Our target was a thioesterase domain-containing protein from Aquibium oceanicum, and the sequence here may represent just one domain of it. The site combined a largely hydrophobic helix face with the edge of a neighbouring beta strand.

The target sequence: MHGGMICTLADIGLGKAVRLLRNRDRPPDAAVTISATIQLDVSFCGRIGVGDFVCTQAIIKSMSRSLTFAQGELRVGDRTVATMQGVFKVIR

The starting design, a 92-residue minibinder: GKILFVSALSEEELKKARELLDKYEETGDEDYLIEAAKEVAKLIKEKYGSPVNGLLTTLESPEGTKVTFAIFEALDEKGNVINREFLFFESN

Folding the sequences together gives this model.
């Protein structure tokens, strides 16, 4: 599987999760926050093939009014295949 | 928690996955979450007759709230994405 495709999936997955979390307790009349990816580092340490199911468990290391810092790893089964960290900024 | 499928799969097709997600919510055992995602990937593979790559992302906030986002991509023989399905889950 192409490494760029994995990075794209990780970015979408983390970005959507960050958006869901930041908007979880939004009042009905408040504007929805939107975040953009500022940085995403993915370091591959294992092979990922077509048909593999990748699990990412990430934690937020810091969350401010405008920035979210997350890190975690990508796994296929019990095998770690990548480490990652990302920075997401509220843009709206 | 809240469970939202954005999928062409029917409610009957998703019955087993929903049962597994209910068990995850009841027990907190992440194996049920992973098994639910694998069940969805299997159903998508059967529906499109093609390999499926999946990414399950769990993100934990500093307060301990977990959100889960999953992407399932059906691929053609060249590795191009021919369909994409989503699962959203927020645990309390």
């Amino acid at each position: 599987m192409h490494g760029g495709m994995i990075c794209t999936l990780a970015d979408i997955g983390l970005g959507k999760a960050v958006r869901l979390l930041r908007n979880r307790d939004r009042p009905p009349d408040a504007a929805v926050t939107i975040s953009a990816t500022i940085q995403l580092d993915v370091s591959f340490c294992g092979r990922i093939g077509v048909g593999d199911f990748v699990c990412t468990q990430a934690i937020i290391k810091s969350m401010s009014r405008s920035l979210t810092f997350a890190q975690g790893e990508l796994r296929v089964g019990d095998r770690t295949v990548a480490t990652m960290q990302g920075v997401f900024k509220v843009i709206r | 928690g809240k469970i939202l499928f954005v999928s062409a799969l029917s409610e009957e097709e998703l019955k087993k996955a929903r049962e597994l997600l209910d068990k995850y919510e009841e027990t907190g055992d992440e194996d049920y979450l992973i098994e639910a995602a694998k069940e969805v990937a299997k159903l998508i593979k059967e529906k499109y007759g093609s390999p499926v790559n999946g990414l399950l992302t769990t993100l934990e906030s500093p307060e301990g709230t977990k959100v889960t986002f999953a992407i399932f991509e059906a691929l053609d023989e060249k590795g191009n994405v021919i369909n994409r399905e989503f699962l959203f889950f927020e645990s309390n």

Every structure here was predicted by computer, and every outcome was calculated from the modelled interface, not measured.

In the starting model, the binder's second strand ran alongside the target's, hydrogen bonding to the backbone from target Asp52 to Ile60. The binder's sheet lay against the target helix, while its second helix reached target Phe53, Cys55 and Gln57. Each round made a replacement in the best design so far, which we'll call the reference.

## Round 1: Thr58Ile

We began with Thr58Ile, in the binder's second strand. The threonine made backbone hydrogen bonds with target Thr56 and Ala58.

This design was predicted to bind better and became the reference. Isoleucine kept those bonds and added contact with target Cys55, while several contacts shifted elsewhere. It probably preserved threonine's preference for strands while offering more hydrophobic surface.

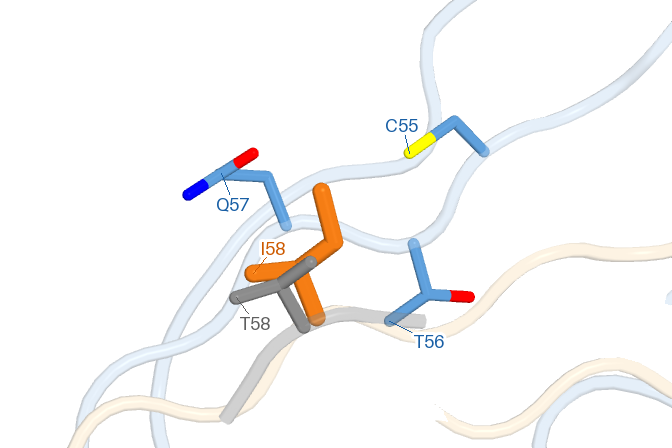
Thr58Ile, with the old side chain in gray, the new one in orange, and target Cys55, Thr56 and Gln57 in blue. These views use one predicted model apiece and draw its polar contacts as dashes; the text follows the consensus of the predictions, so the two can differ.

## Round 2: Leu59Phe

Next door came Leu59Phe. The leucine sat between the target's helix and strand, touching Leu14, Ala17, Val18 and Ala58 through Ile60.

The variant was predicted to bind far worse, and the reference stayed. The binder could no longer be placed reliably on the target, perhaps because the rigid ring was too large for that groove.

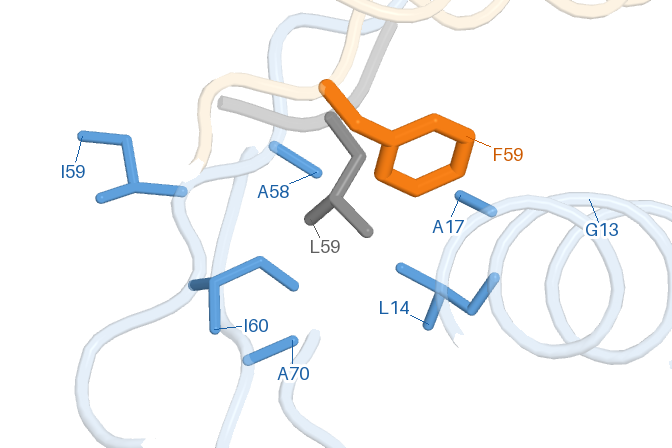
Leu59Phe among target residues including Leu14, Ala17, Ala58 and Ile60.

## Round 3: Gly54Ala

Gly54Ala added a methyl group early in the same strand, where glycine only grazed target Phe53 and Val54.

With alanine, the design was predicted to bind better, so the replacement was carried forward. It met the ring of target Phe53 and made a backbone hydrogen bond with Val54. The methyl likely covered exposed aromatic surface, and removing a flexible glycine may have steadied the strand.

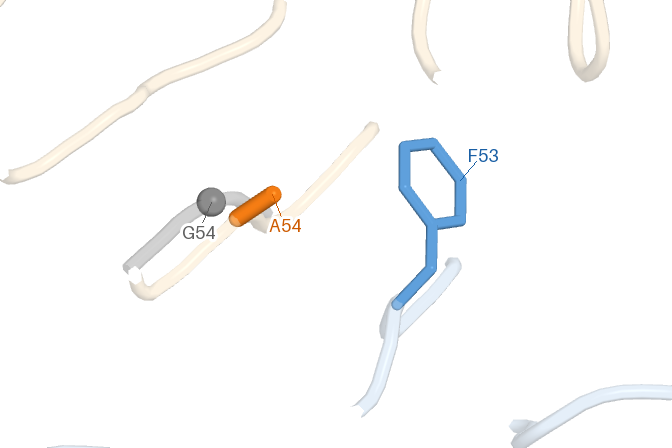
Gly54Ala beside target Phe53.

## Round 4: Leu75Phe

In the binder's third strand, Leu75Phe enlarged a residue that just brushed target Met5.

The result was predicted to bind worse and was set aside. Phenylalanine found no consistent partner on the target, so its extra bulk apparently bought nothing, though the contacts left the decline itself unexplained.

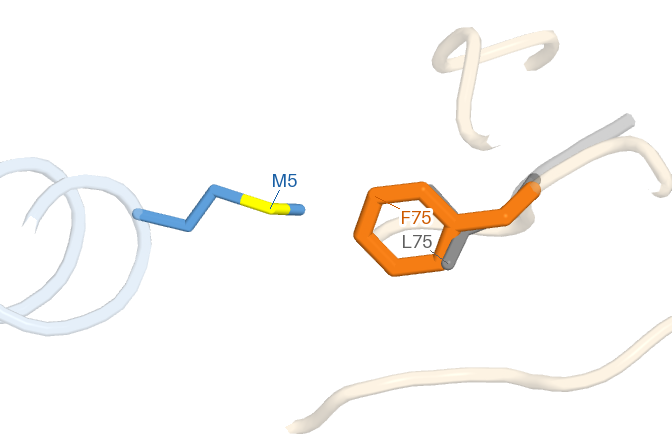
Leu75Phe near target Met5.

## Round 5: Glu30Thr

Glu30Thr took us to the binder's second helix, where the glutamate formed a hydrogen bond with target Gln57.

This version was predicted to bind about as well, leaving the reference unchanged. The shorter threonine had no lasting contact with the target, which suggested that the hydrogen bond had contributed little.

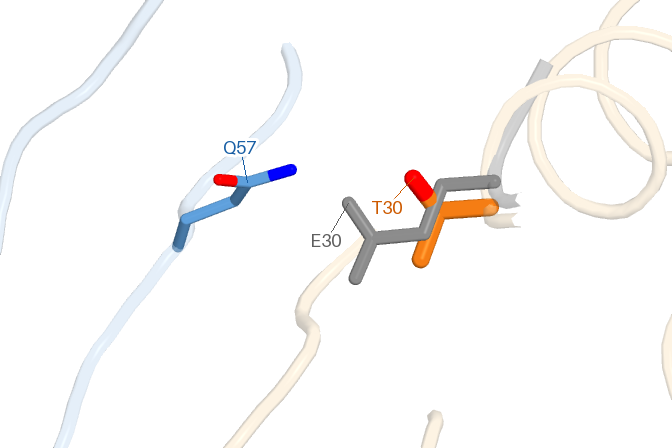
Glu30Thr with target Gln57.

## Round 6: Thr57Arg

Back in the binder's second strand, Thr57Arg changed a residue nestled against target Gly13, Leu14 and Thr56.

The arginine design was predicted to bind far worse, and threonine stayed. No dependable arrangement of the complex emerged. A long, charged side chain probably found neither room nor a compensating charge so close to the target helix.

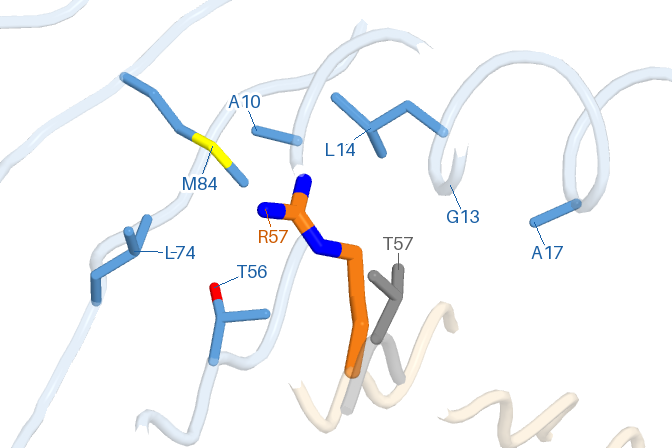
Thr57Arg amid target residues including Ala10, Gly13, Leu14 and Thr56.

## Round 7: Val67Leu

Val67Leu lengthened a side chain in the binder's third strand that rested against target Leu20 and Leu21.

It was predicted to bind worse and was dropped. Leucine touched only target Leu21, and binder Glu90 lost its packing against target Arg24. Valine, which branches next to the backbone, seemed the better shape for this stretch of helix.

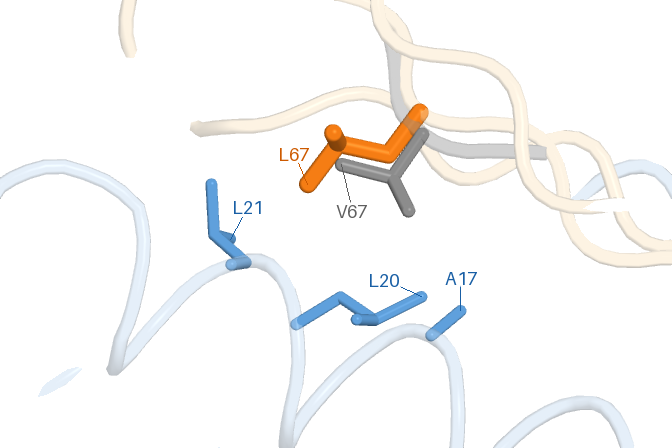
Val67Leu opposite target Ala17, Leu20 and Leu21.

## Round 8: Phe69Val

Further along that strand, Phe69Val removed a ring that contacted target Gly13, Lys16 and Leu20.

Here the design was predicted to bind far better, and it became the reference. Valine lay against target Lys16 and Ala17. Other binder residues gained contacts too: Leu59 with target Leu21, Ile71 with target Gly13, and Phe86 with target Lys16. The ring may have been propping the sheet away from the helix, whereas valine let it settle.

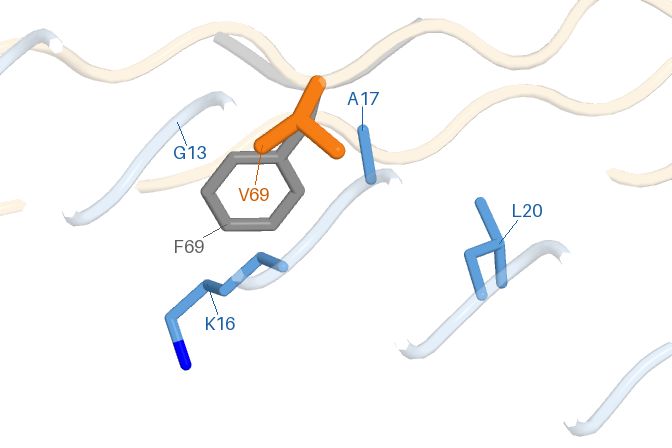
Phe69Val with target Gly13, Lys16, Ala17 and Leu20.

## Round 9: Ile34Ala

Ile34Ala trimmed a residue in the binder's second helix that had only glancing contact with target Phe53.

The trimmed design was predicted to bind worse, so isoleucine remained. Alanine did touch target Phe53, but binder Ala54 lost that ring, and binder Leu59 and Thr65 lost target Leu14 and Arg24, respectively. Isoleucine may have helped hold the binder's helix and sheet in position.

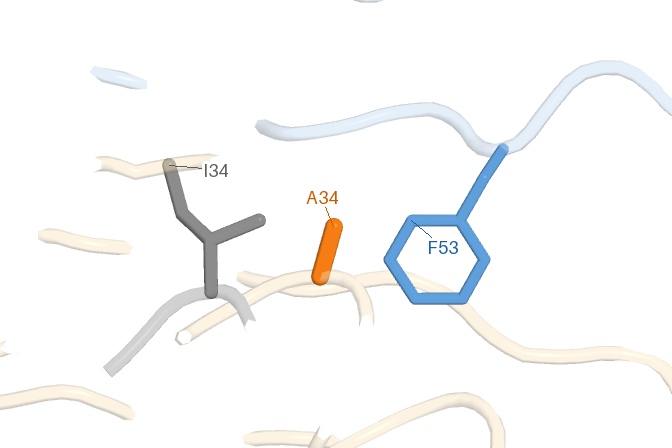
Ile34Ala next to target Phe53.

## Round 10: Leu56Phe

Then came Leu56Phe, in the binder's second strand. The leucine touched target Phe53 and Cys55, while its backbone bonded to Val54 and Thr56.

Predicted to bind far worse, this variant went no further. Phenylalanine kept the same partners, but elsewhere the binder lost contacts with target Gly13, Leu14 and Leu20 and gained one with Ile59. Accommodating the ring may have tilted the sheet off the target helix.

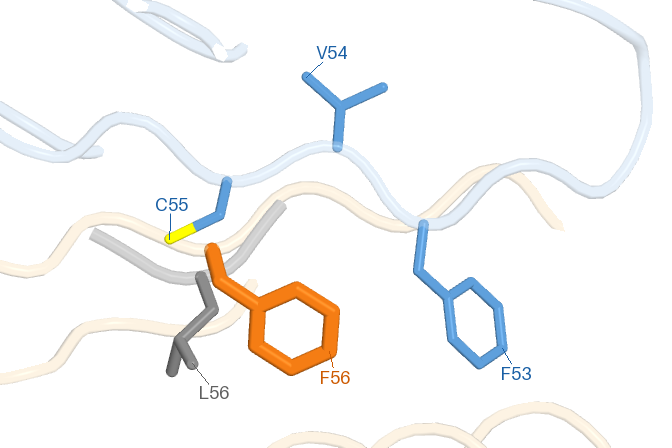
Leu56Phe alongside target Phe53, Val54 and Cys55.

## Round 11: Ile71Val

Ile71Val shortened a residue in the binder's third strand that met target Leu9, Ile12 and Gly13.

The valine design was predicted to bind better and took over as the reference. Valine kept target Leu9 and Ile12 but let go of Gly13. Binder Ala54 gained a backbone hydrogen bond with target Asp52, and binder Leu55 and Ile58 reached target Cys55 and Gln57, respectively. Less bulk against the helix plausibly allowed closer strand pairing.

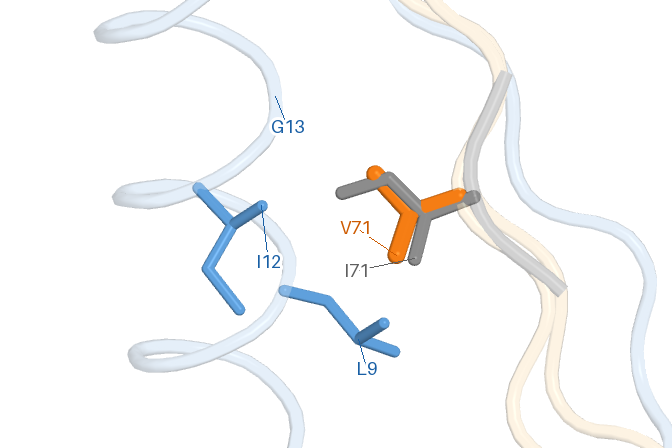
Ile71Val facing target Leu9, Ile12 and Gly13.

## Round 12: Glu60Thr

Glu60Thr came late in the binder's second strand, where glutamate made backbone hydrogen bonds with target Ala58 and Ile60.

Predicted binding was essentially unchanged, and so the reference stood. Threonine made the same bonds, presumably because they did not depend on the side chain.

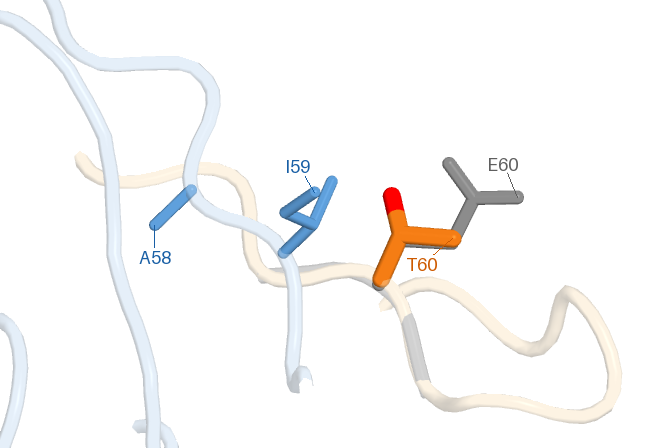
Glu60Thr beside target Ala58 and Ile59.

## Round 13: Leu55Ile

Leu55Ile changed shape without changing size in that same strand. The leucine contacted target Leu9, Ala10, Val54 and Cys55.

With isoleucine, the binder was predicted to bind worse, and leucine was retained. Contact with target Cys55 disappeared, as did the backbone bond between binder Ala54 and target Asp52. Moving the branch toward the backbone may have loosened the pairing nearby.

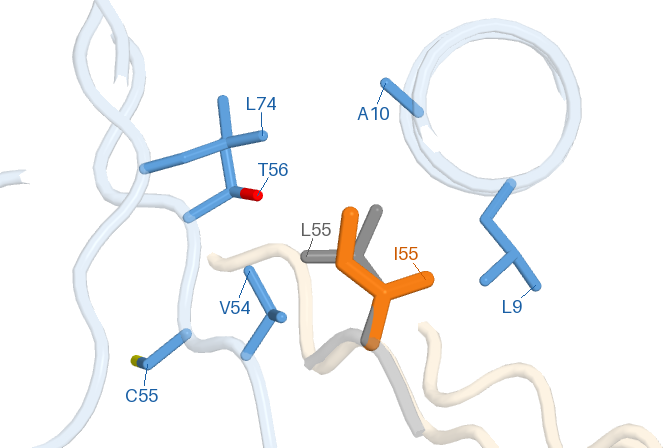
Leu55Ile among target residues including Leu9, Ala10, Val54 and Cys55.

## Round 14: Leu59Ala

Leu59Ala revisited the groove, where the binder's leucine now touched target Leu14, Ala17, Val18, Ala58 and Ile60.

This design was predicted to bind much as the reference did and was not adopted. Alanine merely skimmed target Ala17, Leu21 and Ala58. Taken with the phenylalanine result, this suggested that avoiding overfilling mattered more here than filling the space.

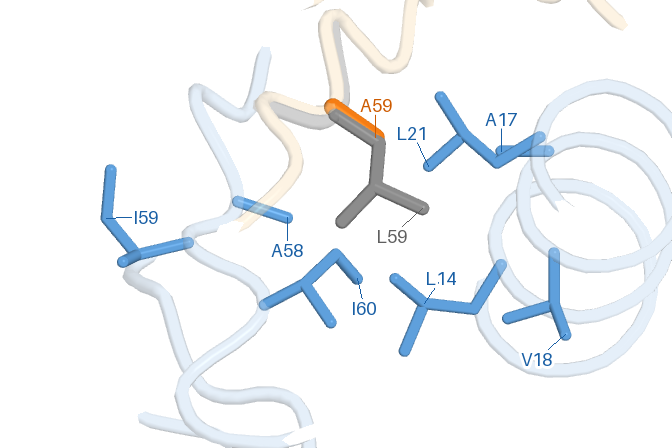
Leu59Ala with target residues including Leu14, Ala17, Val18, Leu21 and Ala58.

## Round 15: Ala37Phe

In the binder's second helix, Ala37Phe put a ring where a methyl had rested against target Phe53.

The variant was predicted to bind far worse and was discarded. Phenylalanine still touched target Phe53, but the binder's second strand lost its bond to target Asp52 and contacts with Cys55 and Gln57. The ring probably acted as a wedge between the proteins.

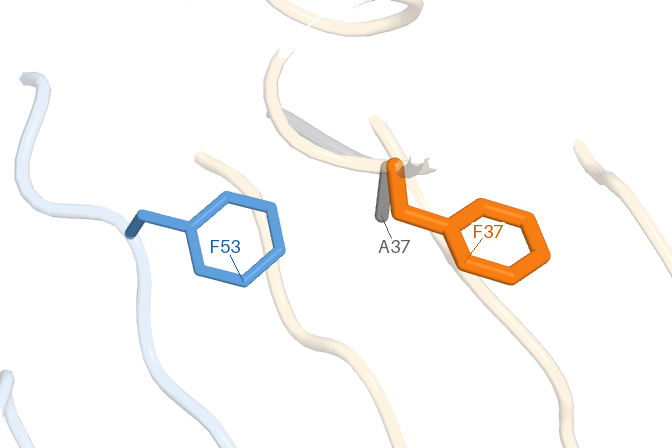
Ala37Phe opposite target Phe53.

## Round 16: Ser61Ile

Ser61Ile altered the end of the binder's second strand, where serine touched target Leu21.

This one was predicted to bind far worse, so serine stayed. Isoleucine reached target Ile60 as well as Leu21, yet further back the strand lost its bond to target Asp52 and contacts with Cys55 and Gln57. Bulk at one end may have shifted the whole pairing.

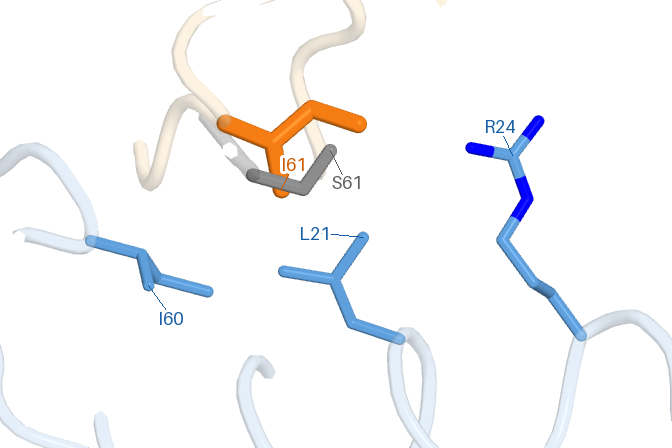
Ser61Ile near target Leu21, Arg24 and Ile60.

## Round 17: Glu60Gln

Glu60Gln removed the charge from the binder glutamate whose backbone paired with target Ala58 and Ile60.

The two designs were predicted to bind about equally well, and the reference held. Glutamine preserved the backbone bonds, as threonine had, so the charge appeared to matter little.

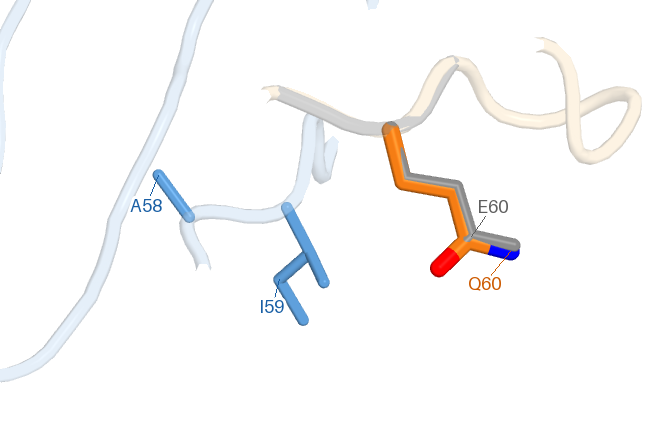
Glu60Gln alongside target Ala58 and Ile59.

## What the target asked of a binder

The best design overall came from round 11 and carried Gly54Ala, Thr58Ile, Phe69Val and Ile71Val. It was predicted to bind far better than the starting design, with a confidently modelled interface.

Its sequence: GKILFVSALSEEELKKARELLDKYEETGDEDYLIEAAKEVAKLIKEKYGSPVNALLTILESPEGTKVTVAVFEALDEKGNVINREFLFFESN

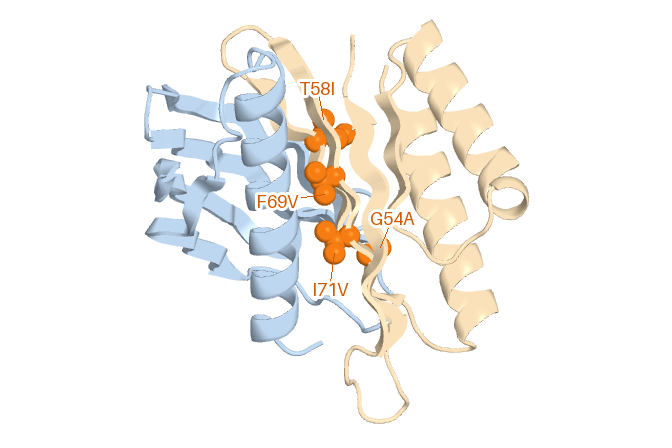
The whole final complex, with the target in pale blue, the binder in pale orange, and the side chains changed from the start as orange spheres.

So what did the predictions favor? The foundation was strand pairing, through the backbone of binder positions 54, 56, 58 and 60. Alanine at 54, leucine at 56 and isoleucine at 58 added hydrophobic cover over target Phe53, Cys55 and Gln57, while position 60 accepted each polar side chain tried. In the binder's helix, Ile34 and a small Ala37 were preferred, and the hydrogen bond from Glu30 seemed dispensable.

Facing the target helix, the predictions favored leucine at binder position 55, compact threonine at 57, leucine or alanine at 59, small serine at 61, and valines at 67, 69 and 71. They disfavored phenylalanine at 37, 56, 59, 69 and 75, arginine at 57 and isoleucine at 61. Above all, they favored side chains modest enough to let the sheet lie against the target helix while the strands stayed paired.